# Side-chain edits in a minibinder against ribosomal protein bL9

## Sequences and site

Target, large ribosomal subunit protein bL9 from Pseudomonadota: MLKVVLLEKIKKNWDIGSIVSVKNGFARNFLIPSNKAKIATKQNIEEISLKKASLEAKDQEFKQKQEKIAEKIKSLTYTKEIASKDNGELFGSISVSDIFTYLKDQDLNIEKKMIKLGEKIKISGNHNVEIDLHPELSCTLNIEILSPKSSS

Starting design, a 65-residue minibinder: SDDARARFESVMLDLVRENIAIDNSELKRVLRRLARRSGDPEFRRQLLGYVRIAEADDAAEAASQ

A model of the two together, with the target as the first chain:
């Protein structure tokens, strides 16, 4: 087990400045590389304690920016035409990178890791993809894949 | 690739919020299941790569008891 001090809110009771004990691999291969925590040395704990109010204020500013992005995303429909088989299976797919690029083209700058897509979209029709913009804020992007019928 | 890493980080964040990522036993089961279901070899490698890290942590912990 390794103690870490959090740099951001992750979930209930895991707030900025919280000291949590986690598996060594979880800290070293997820939390620390993603800049979500530092090793809980005395120096790091003291540094974060002094900066806590500033970090919380920055998080609230970030959350407010993300709220505006969420409202825009709720008003969007990502529409794309992709040929499909009769059963709706696409001759292509929609990936995290495709969604990221679409949102960037809409002047919405988010991180790819915020896009919650389990598998590439390979079926035509309407799809809803969750976007986690902040620990306390998520929204849904509507994706509409139109399969032009040869019978157009 | 960037897509595979982003998907992996998204999964890990979900699992920590569900309290699964704190328990390596449950975490390994979930990640193995997702790896079996995934058709993306790069994403599968990310999931199974972390399973090996979790196994090494568990082995080190058992040896120190």
């Amino acid at each position: 087990m390794l103690k870490v001090v959090l740099l951001e809110k992750i979930k209930k009771n895991w707030d900025i400045g919280s000291i949590v004990s986690v598996k060594n691999g979880f800290a070293r291969n997820f939390l620390i590389p993603s800049n979500k925590a530092k090793i809980a040395t005395k120096q790091n704990i003291e540094e974060i304690s002094l900066k806590k109010a500033s970090l919380e204020a920055k998080d609230q500013e970030f959350k407010q920016k993300q709220e505006k992005i969420a409202e825009k995303i709720k008003s969007l429909t990502y529409t794309k035409e992709i040929a499909s088989k009769d059963n709706g299976e696409l001759f292509g797919s929609i990936s995290v990178s495709d969604i990221f690029t679409y949102l960037k083209d809409q002047d919405l700058n988010i991180e790819k890791k915020m896009i919650k897509l389990g598998e590439k979209i390979k079926i035509s029709g309407n799809h809803n993809v969750e976007i986690d913009l902040h620990p306390e804020l998520s929204c849904t992007l509507n994706i509409e894949i139109l399969s032009p019928k040869s019978s157009s | 690739s960037d897509d595979a890493r982003a998907r992996f980080e998204s999964v890990m964040l979900d699992l920590v919020r569900e309290n699964i990522a704190i328990d390596n036993s449950e975490l390994k089961r979930v990640l193995r299941r997702l790896a079996r279901r995934s058709g993306d070899p790069e994403f599968r490698r990310q999931l199974l790569g972390y399973v090996r890290i979790a196994e090494a942590d568990d082995a080190a912990e058992a040896a120190s008891q």

Binder helix 1 ran from the target's charged Lys112, Lys116 and Glu119 to its nonpolar Ile10, Trp14, Phe26 and Phe30. Binder helix 3 lay against target Lys23 to Asn29. All structures and effects below are model predictions, plausible but experimentally unverified. Each mutant was made from, and compared with, the best design so far, termed the reference.

## Binder helices 1 and 3

The predicted consequence of combining serine 10 to alanine, leucine 13 to asparagine, tyrosine 50 to phenylalanine and alanine 54 to leucine was greatly weakened binding. No reliable pose emerged. The edits removed hydroxyls from residues that had hydrogen-bonded to target Lys116 and Phe26, and placed a polar group near target Phe30, but their effects could not be separated.

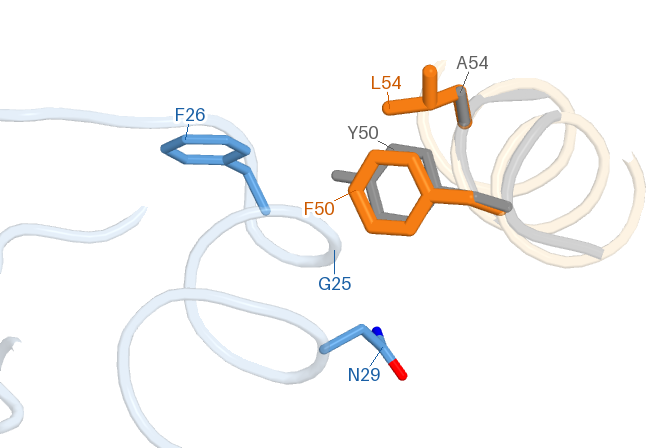
Tyrosine 50 to phenylalanine and alanine 54 to leucine, overlaid on the earlier pose near target Gly25, Phe26 and Asn29 (old side chains gray, new orange, target blue). Throughout, dashed lines are the polar contacts of just the one model drawn; the text counts only contacts that most of the models share.

In predicted binding, the serine 10 to alanine mutant was essentially unchanged. Alanine gave up the hydrogen bonding to target Lys116 and only grazed it, while binder Glu9 gained packing on target Lys113. The serine hydroxyl thus appeared dispensable.

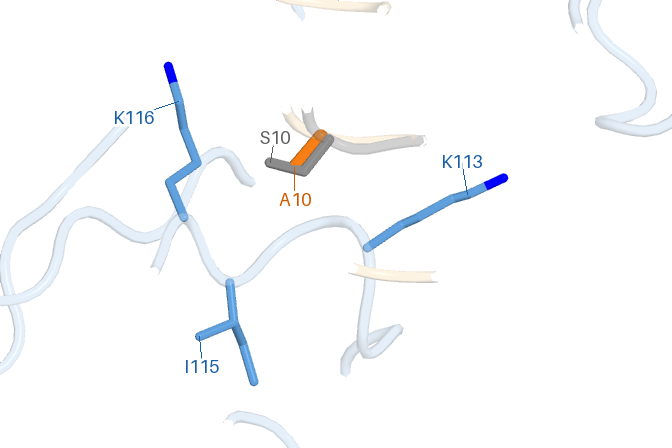
Serine 10 to alanine, with target Lys113, Ile115 and Lys116.

Judged against the reference, asparagine 19 to proline with phenylalanine 43 to tyrosine conferred diminished predicted binding. Proline lost the hydrogen bond to target Lys11 and, lacking a backbone NH, may have disturbed the end of helix 1. Binder Tyr43 merely brushed target Gly118 and Glu119, and binder Ser38 lost its hydrogen bond to the latter.

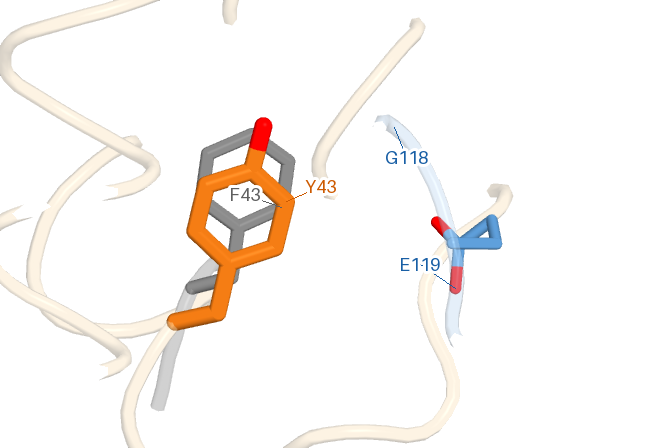
Phenylalanine 43 to tyrosine, with target Gly118 and Glu119.

Together, serine 10 to alanine, glutamine 46 to phenylalanine, tyrosine 50 to phenylalanine and isoleucine 53 to threonine weakened the modelled association. Binder Phe46 found no stable partner. Binder Phe50 reached target Phe30 but lost the hydrogen bond to the target Phe26 backbone, and neither it nor the smaller Thr53 retained packing on target Gly25. Poorer coverage there may have contributed.

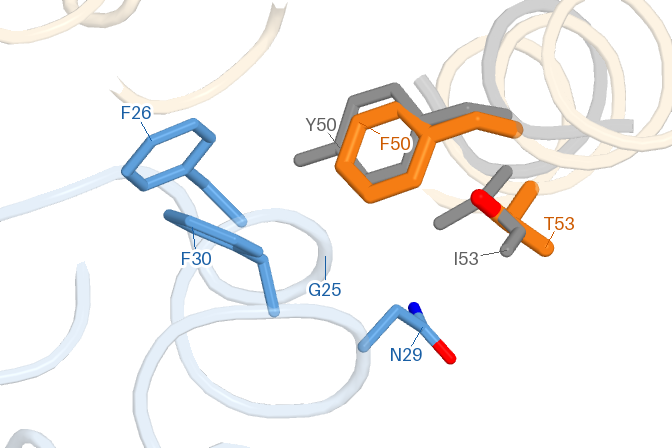
Tyrosine 50 to phenylalanine and isoleucine 53 to threonine, with target Gly25, Phe26, Asn29 and Phe30.

The arginine 17 to lysine mutant was predicted to bind about as well as the reference. Arginine had formed a salt bridge with target Asp132, hydrogen-bonded to the target Ile10 backbone and packed on target Pro135. Lysine kept the charge but only skimmed these residues, suggesting that those contacts mattered little.

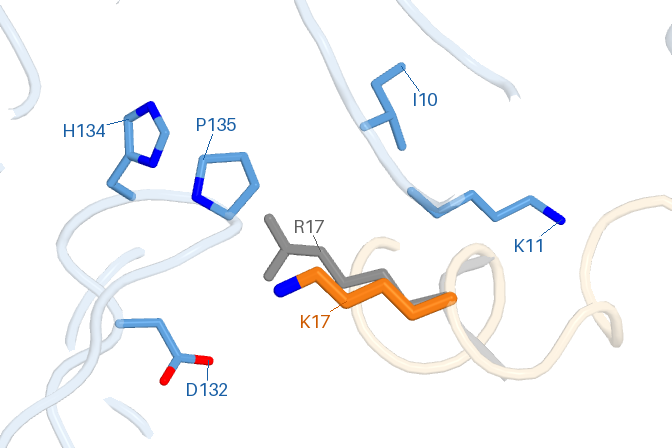
Arginine 17 to lysine, with target Ile10, Lys11, Asp132, His134 and Pro135.

With serine 10 to alanine, methionine 12 to valine, tyrosine 50 to phenylalanine and glutamate 61 to aspartate, predicted binding trailed that of the reference. Binder Asp61 preserved the salt bridge to target Lys23, and Phe50 again traded its hydrogen bond for packing on target Phe30. Binder Val12, shorter and less suited to a helix than methionine, no longer reached target Phe26, a plausible but unisolated cause.

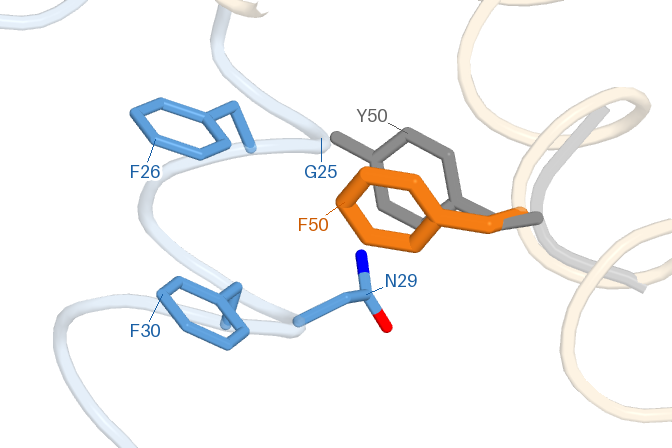
Tyrosine 50 to phenylalanine, with target Gly25, Phe26, Asn29 and Phe30.

## The surface around target Gly25 and Phe26

The computed consequence of aspartate 57 to serine was much weaker binding. Aspartate had packed on target Asn24 and hydrogen-bonded to the backbone of target Gly25, whereas serine made no lasting contact. A carboxylate suits exposed backbone NH groups at the start of a helix, and serine was probably too short to substitute.

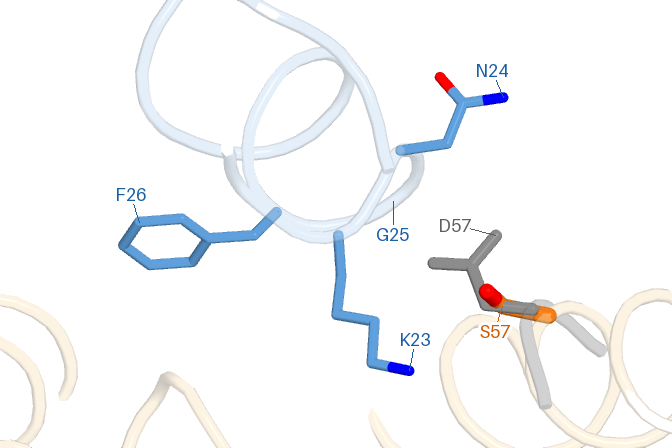
Aspartate 57 to serine, with target Lys23, Asn24, Gly25 and Phe26.

In modelled binding, the mutant carrying alanine 21 to glutamine and tyrosine 50 to glutamate was severely impaired. Its pose was too uncertain to interpret. Both original residues had packed on target Phe26, whose ring would likely be a poor partner for polar or charged replacements.

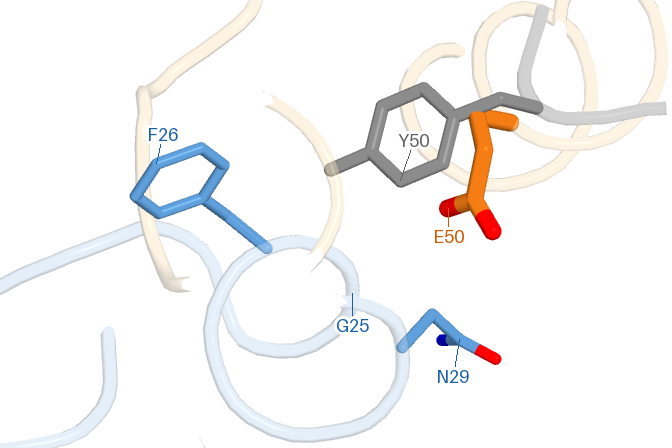
Tyrosine 50 to glutamate, overlaid on the earlier pose near target Gly25, Phe26 and Asn29.

Against the reference, valine 16 to aspartate with glycine 39 to histidine conferred sharply diminished predicted binding. Again the binder could not be placed reliably. Valine had rested on target Ile10, Trp14 and Phe26, where burying a charge should be costly. Glycine had only brushed target Glu119, although replacing it may also have strained the binder's loop.

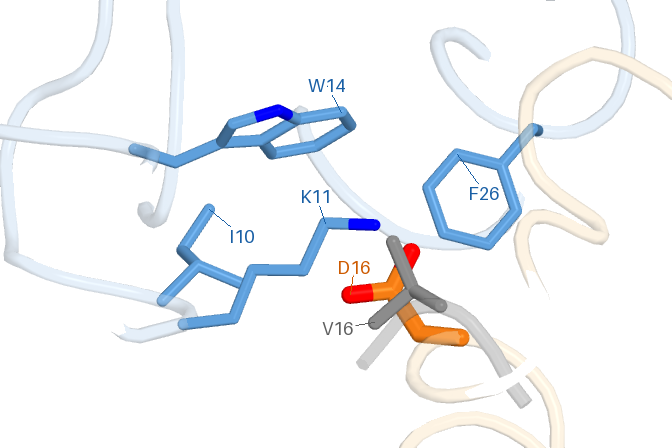
Valine 16 to aspartate, with target Ile10, Lys11, Trp14 and Phe26.

## Binder helix 1 and the adjoining loop

Relative to the reference, isoleucine 20 to leucine strengthened the predicted association, and this mutant became the reference. Neither side chain touched the target steadily, so direct contacts did not explain the gain. Elsewhere, binder Asp2 and Glu9 acquired salt bridges to target Lys112 and Lys113, while binder Arg5 and Arg17 lost hydrogen bonds, consistent with a shift of helix 1.

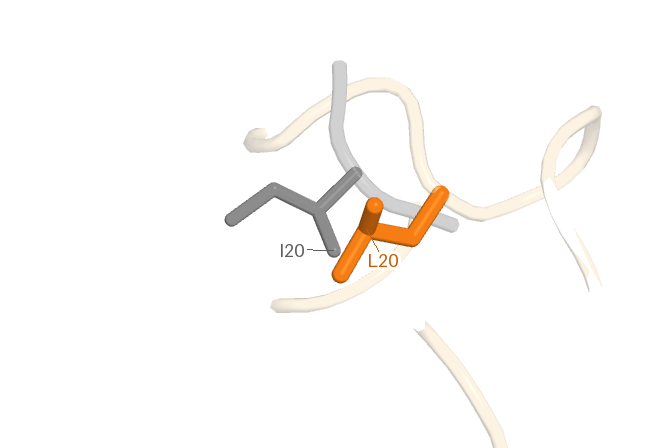
Isoleucine 20 to leucine, with no target residue near enough to draw.

The alanine 6 to lysine mutant was predicted to bind worse. Alanine had packed on target Lys112, but lysine had no stable contact. Binder Asp2 also lost its salt bridge to that residue, and binder Asp3 its hydrogen bonding to target Ser97. A long, positive side chain probably fitted poorly beside the target's lysines.

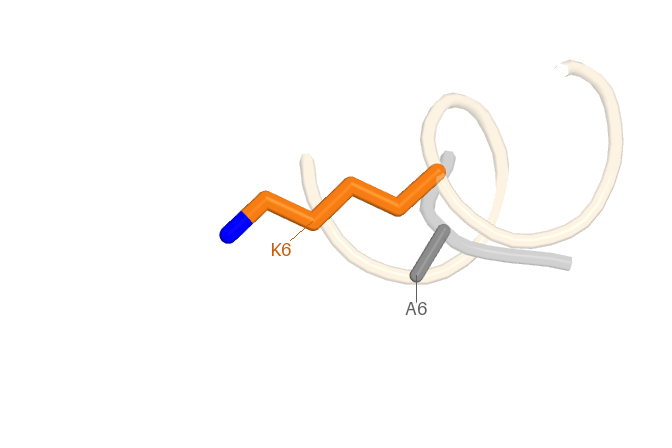
Alanine 6 to lysine, with the old binder overlaid on the new pose and no target residue within drawing range.

Predicted binding with both alanine 6 to lysine and arginine 7 to tyrosine fell far behind that of the reference. Binder Asp2 and Asp3 suffered the same losses. Arginine had engaged target Val96, the Gly118 backbone and, through a salt bridge, Glu119; tyrosine instead lay on target Lys112 and Lys113. The deeper decline than with binder Lys6 alone suggested that the arginine's contacts mattered.

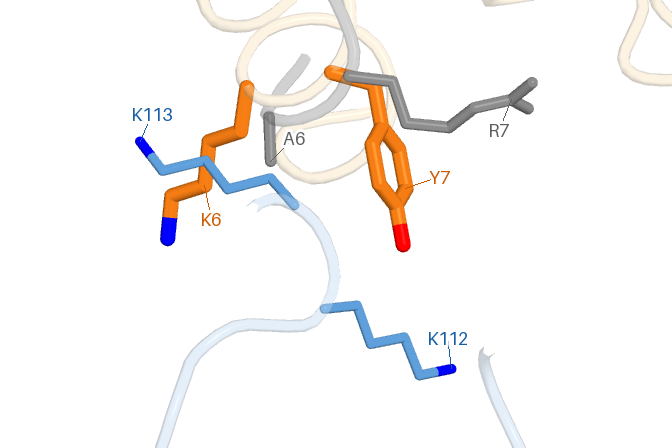
Arginine 7 to tyrosine and alanine 6 to lysine, with the old binder overlaid on the new pose near target Lys112 and Lys113.

The expected consequence of serine 10 to asparagine with valine 16 to isoleucine was weakened binding. Asparagine exchanged hydrogen bonding to target Lys116 for a bond to the target Lys113 backbone, and binder Glu9 lost its salt bridge. Isoleucine kept valine's contacts and added target Phe30. Either larger side chain may have crowded helix 1.

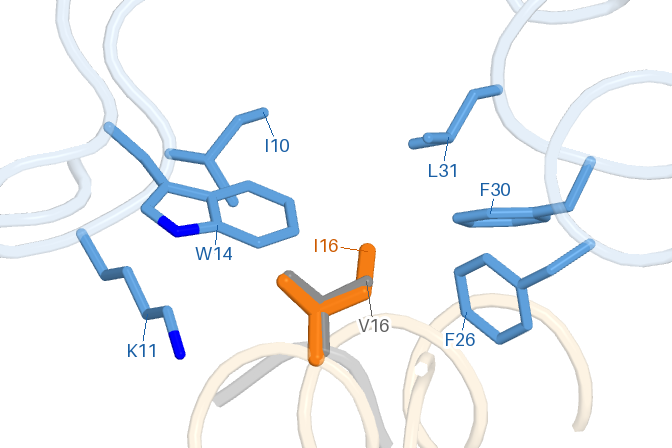
Valine 16 to isoleucine, with target Ile10, Lys11, Trp14, Phe26, Phe30 and Leu31.

## Binder helix 3 and the loop after helix 1

In predicted binding, the mutant with tyrosine 50 to phenylalanine and alanine 54 to leucine was strongly impaired. Binder Phe50 packed on target Phe26, Asn29 and Phe30 without tyrosine's hydrogen bond, and Leu54 made no steady contact. Binder Asp57 lost its bond to the target Gly25 backbone, suggesting that, in this background, the pair unsettled helix 3.

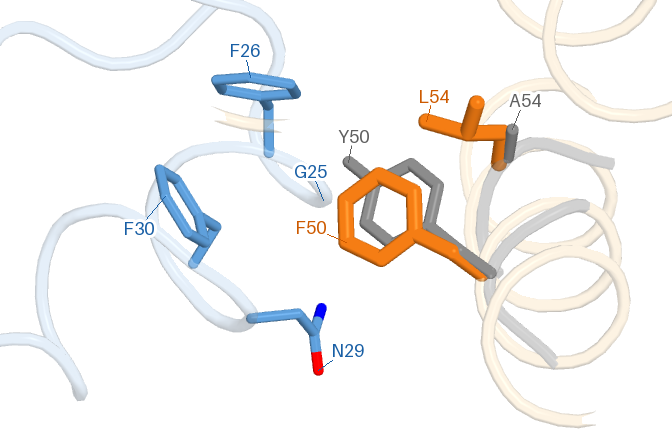
Tyrosine 50 to phenylalanine and alanine 54 to leucine, with target Gly25, Phe26, Asn29 and Phe30.

Judged against the reference, tyrosine 50 to aspartate conferred greatly diminished predicted binding. No dependable pose remained. As a lone edit, it indicated that a short, charged side chain could not replace the ring lying against target Phe26, in keeping with the earlier glutamate mutant.

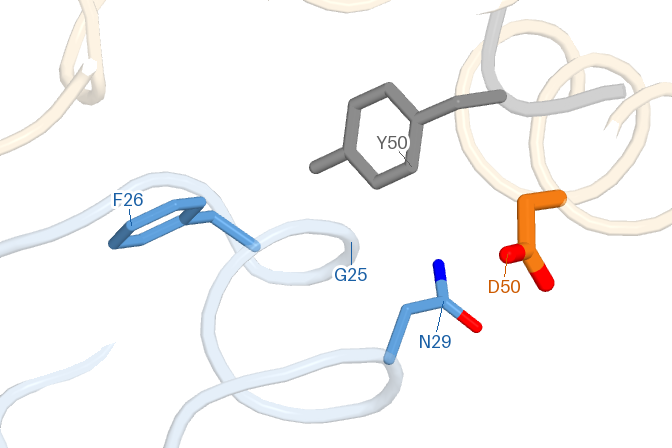
Tyrosine 50 to aspartate, overlaid on the earlier pose near target Gly25, Phe26 and Asn29.

Isoleucine 22 to serine with tyrosine 50 to phenylalanine strengthened the computed association, and both edits were carried forward. Serine retained the contact with target Met1. Phenylalanine lost the hydrogen bond but packed on target Phe26 and Asn29, while binder Asp57 gained a bond to the target Asn24 backbone. Neither edit was tested alone, but the ring apparently sufficed here without its hydroxyl.

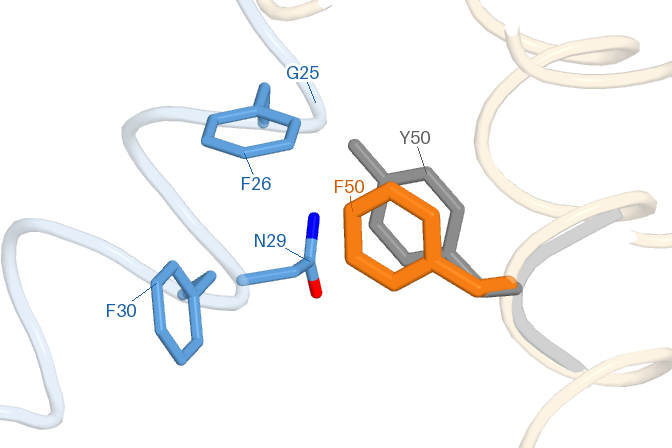
Tyrosine 50 to phenylalanine, with target Gly25, Phe26, Asn29 and Phe30.

## The charged margins and binder helix 2

The mutant combining serine 10 to aspartate, aspartate 14 to asparagine, arginine 17 to threonine and glutamate 61 to aspartate was predicted to bind far worse. Binder Asp10 formed a salt bridge with target Lys116, and Asp61 kept the one with target Lys23. However, binder Asn14 and Thr17 lost those with target Lys116 and Asp132, and Asp57 lost its bond to target Asn24. The new charge pair apparently did not compensate.

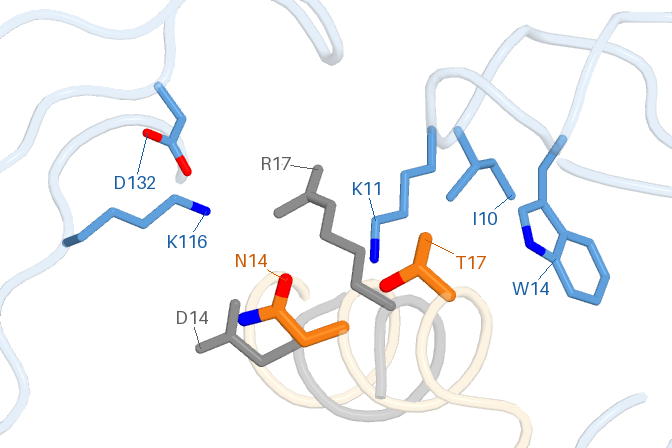
Arginine 17 to threonine and aspartate 14 to asparagine, with target Ile10, Lys11, Trp14, Lys116 and Asp132.

Predicted binding by the leucine 27 to lysine mutant resembled that of the reference, which was retained. Lysine packed on target Phe26 as leucine had, presumably through its aliphatic stem, although binder Met12 lost contact with that ring.

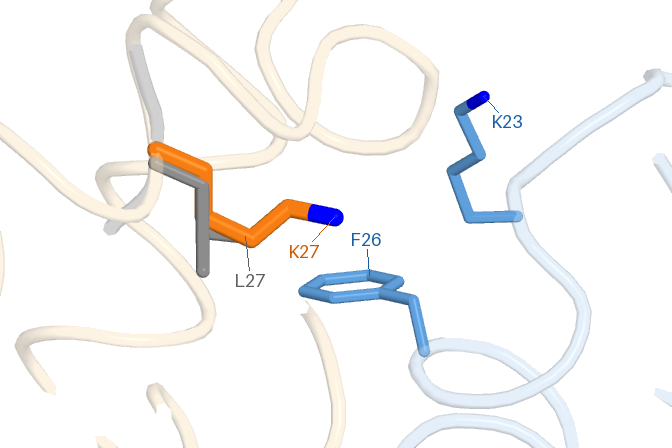
Leucine 27 to lysine, with target Lys23 and Phe26.

The predicted consequence of leucine 27 to lysine, arginine 37 to glutamate, alanine 54 to leucine and glutamate 55 to aspartate was strengthened binding, and all were kept. Binder Lys27 stayed on target Phe26, which Leu54 just touched. Binder Glu37 remained marginal to target Glu119, and Asp55 had no stable contact. Elsewhere, binder Arg7 gained packing on target Gly118, and Ser10 bonded to the target Lys113 backbone. The edited residues' own contacts did not explain the gain, but the differing outcomes with binder Leu54 suggested that its effect depended on context.

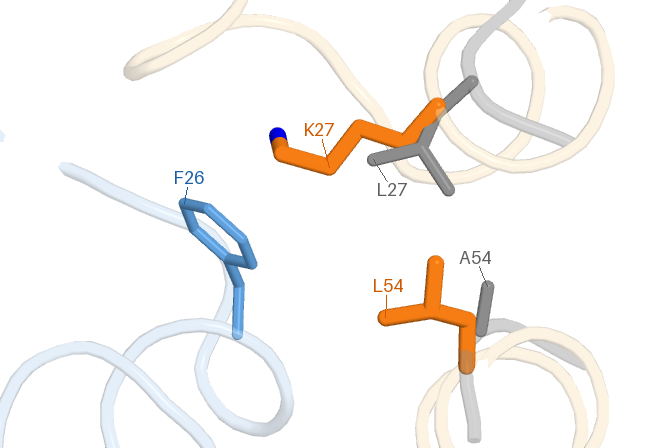
Leucine 27 to lysine and alanine 54 to leucine, with target Phe26.

## The complete interface

That mutant was the best overall, with a confidently modelled interface and far better predicted binding than the start. It carried Leu20, Ser22, Lys27, Glu37, Phe50, Leu54 and Asp55.

Final design: SDDARARFESVMLDLVRENLASDNSEKKRVLRRLARESGDPEFRRQLLGFVRILDADDAAEAASQ

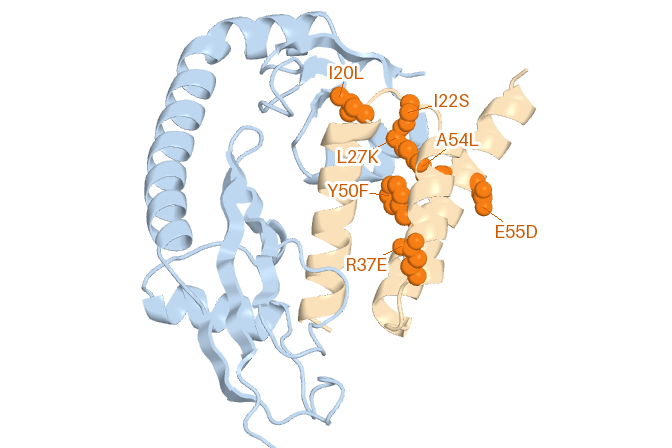
The final complex, with the target pale blue, the binder pale orange and side chains differing from the start as orange spheres.

The predictions favored nonpolar coverage of target Phe26 and Phe30, supplied by binder Met12, Val16 and an aromatic ring at position 50. Binder Leu20 was also favored, and in the final model it packed on target Trp14, Val20, Val22 and Leu31.

Around this core, they favored binder Asp57 against the target Gly25 backbone, a small residue at binder position 6, and Arg7 facing target Glu119. Binder Asp2, Asp3, Asp14 and Glu61 supplied acidic partners for target Lys112, Lys116 and Lys23. Alanine was tolerated at binder position 10, and lysine at 17 and 27.

The predictions disfavored an acid at binder position 50, lysine at 6 and serine at 57. On the evidence of combined edits only, they also argued against aspartate at 16, tyrosine at 7, proline at 19 and removing the charges at 14 and 17 together.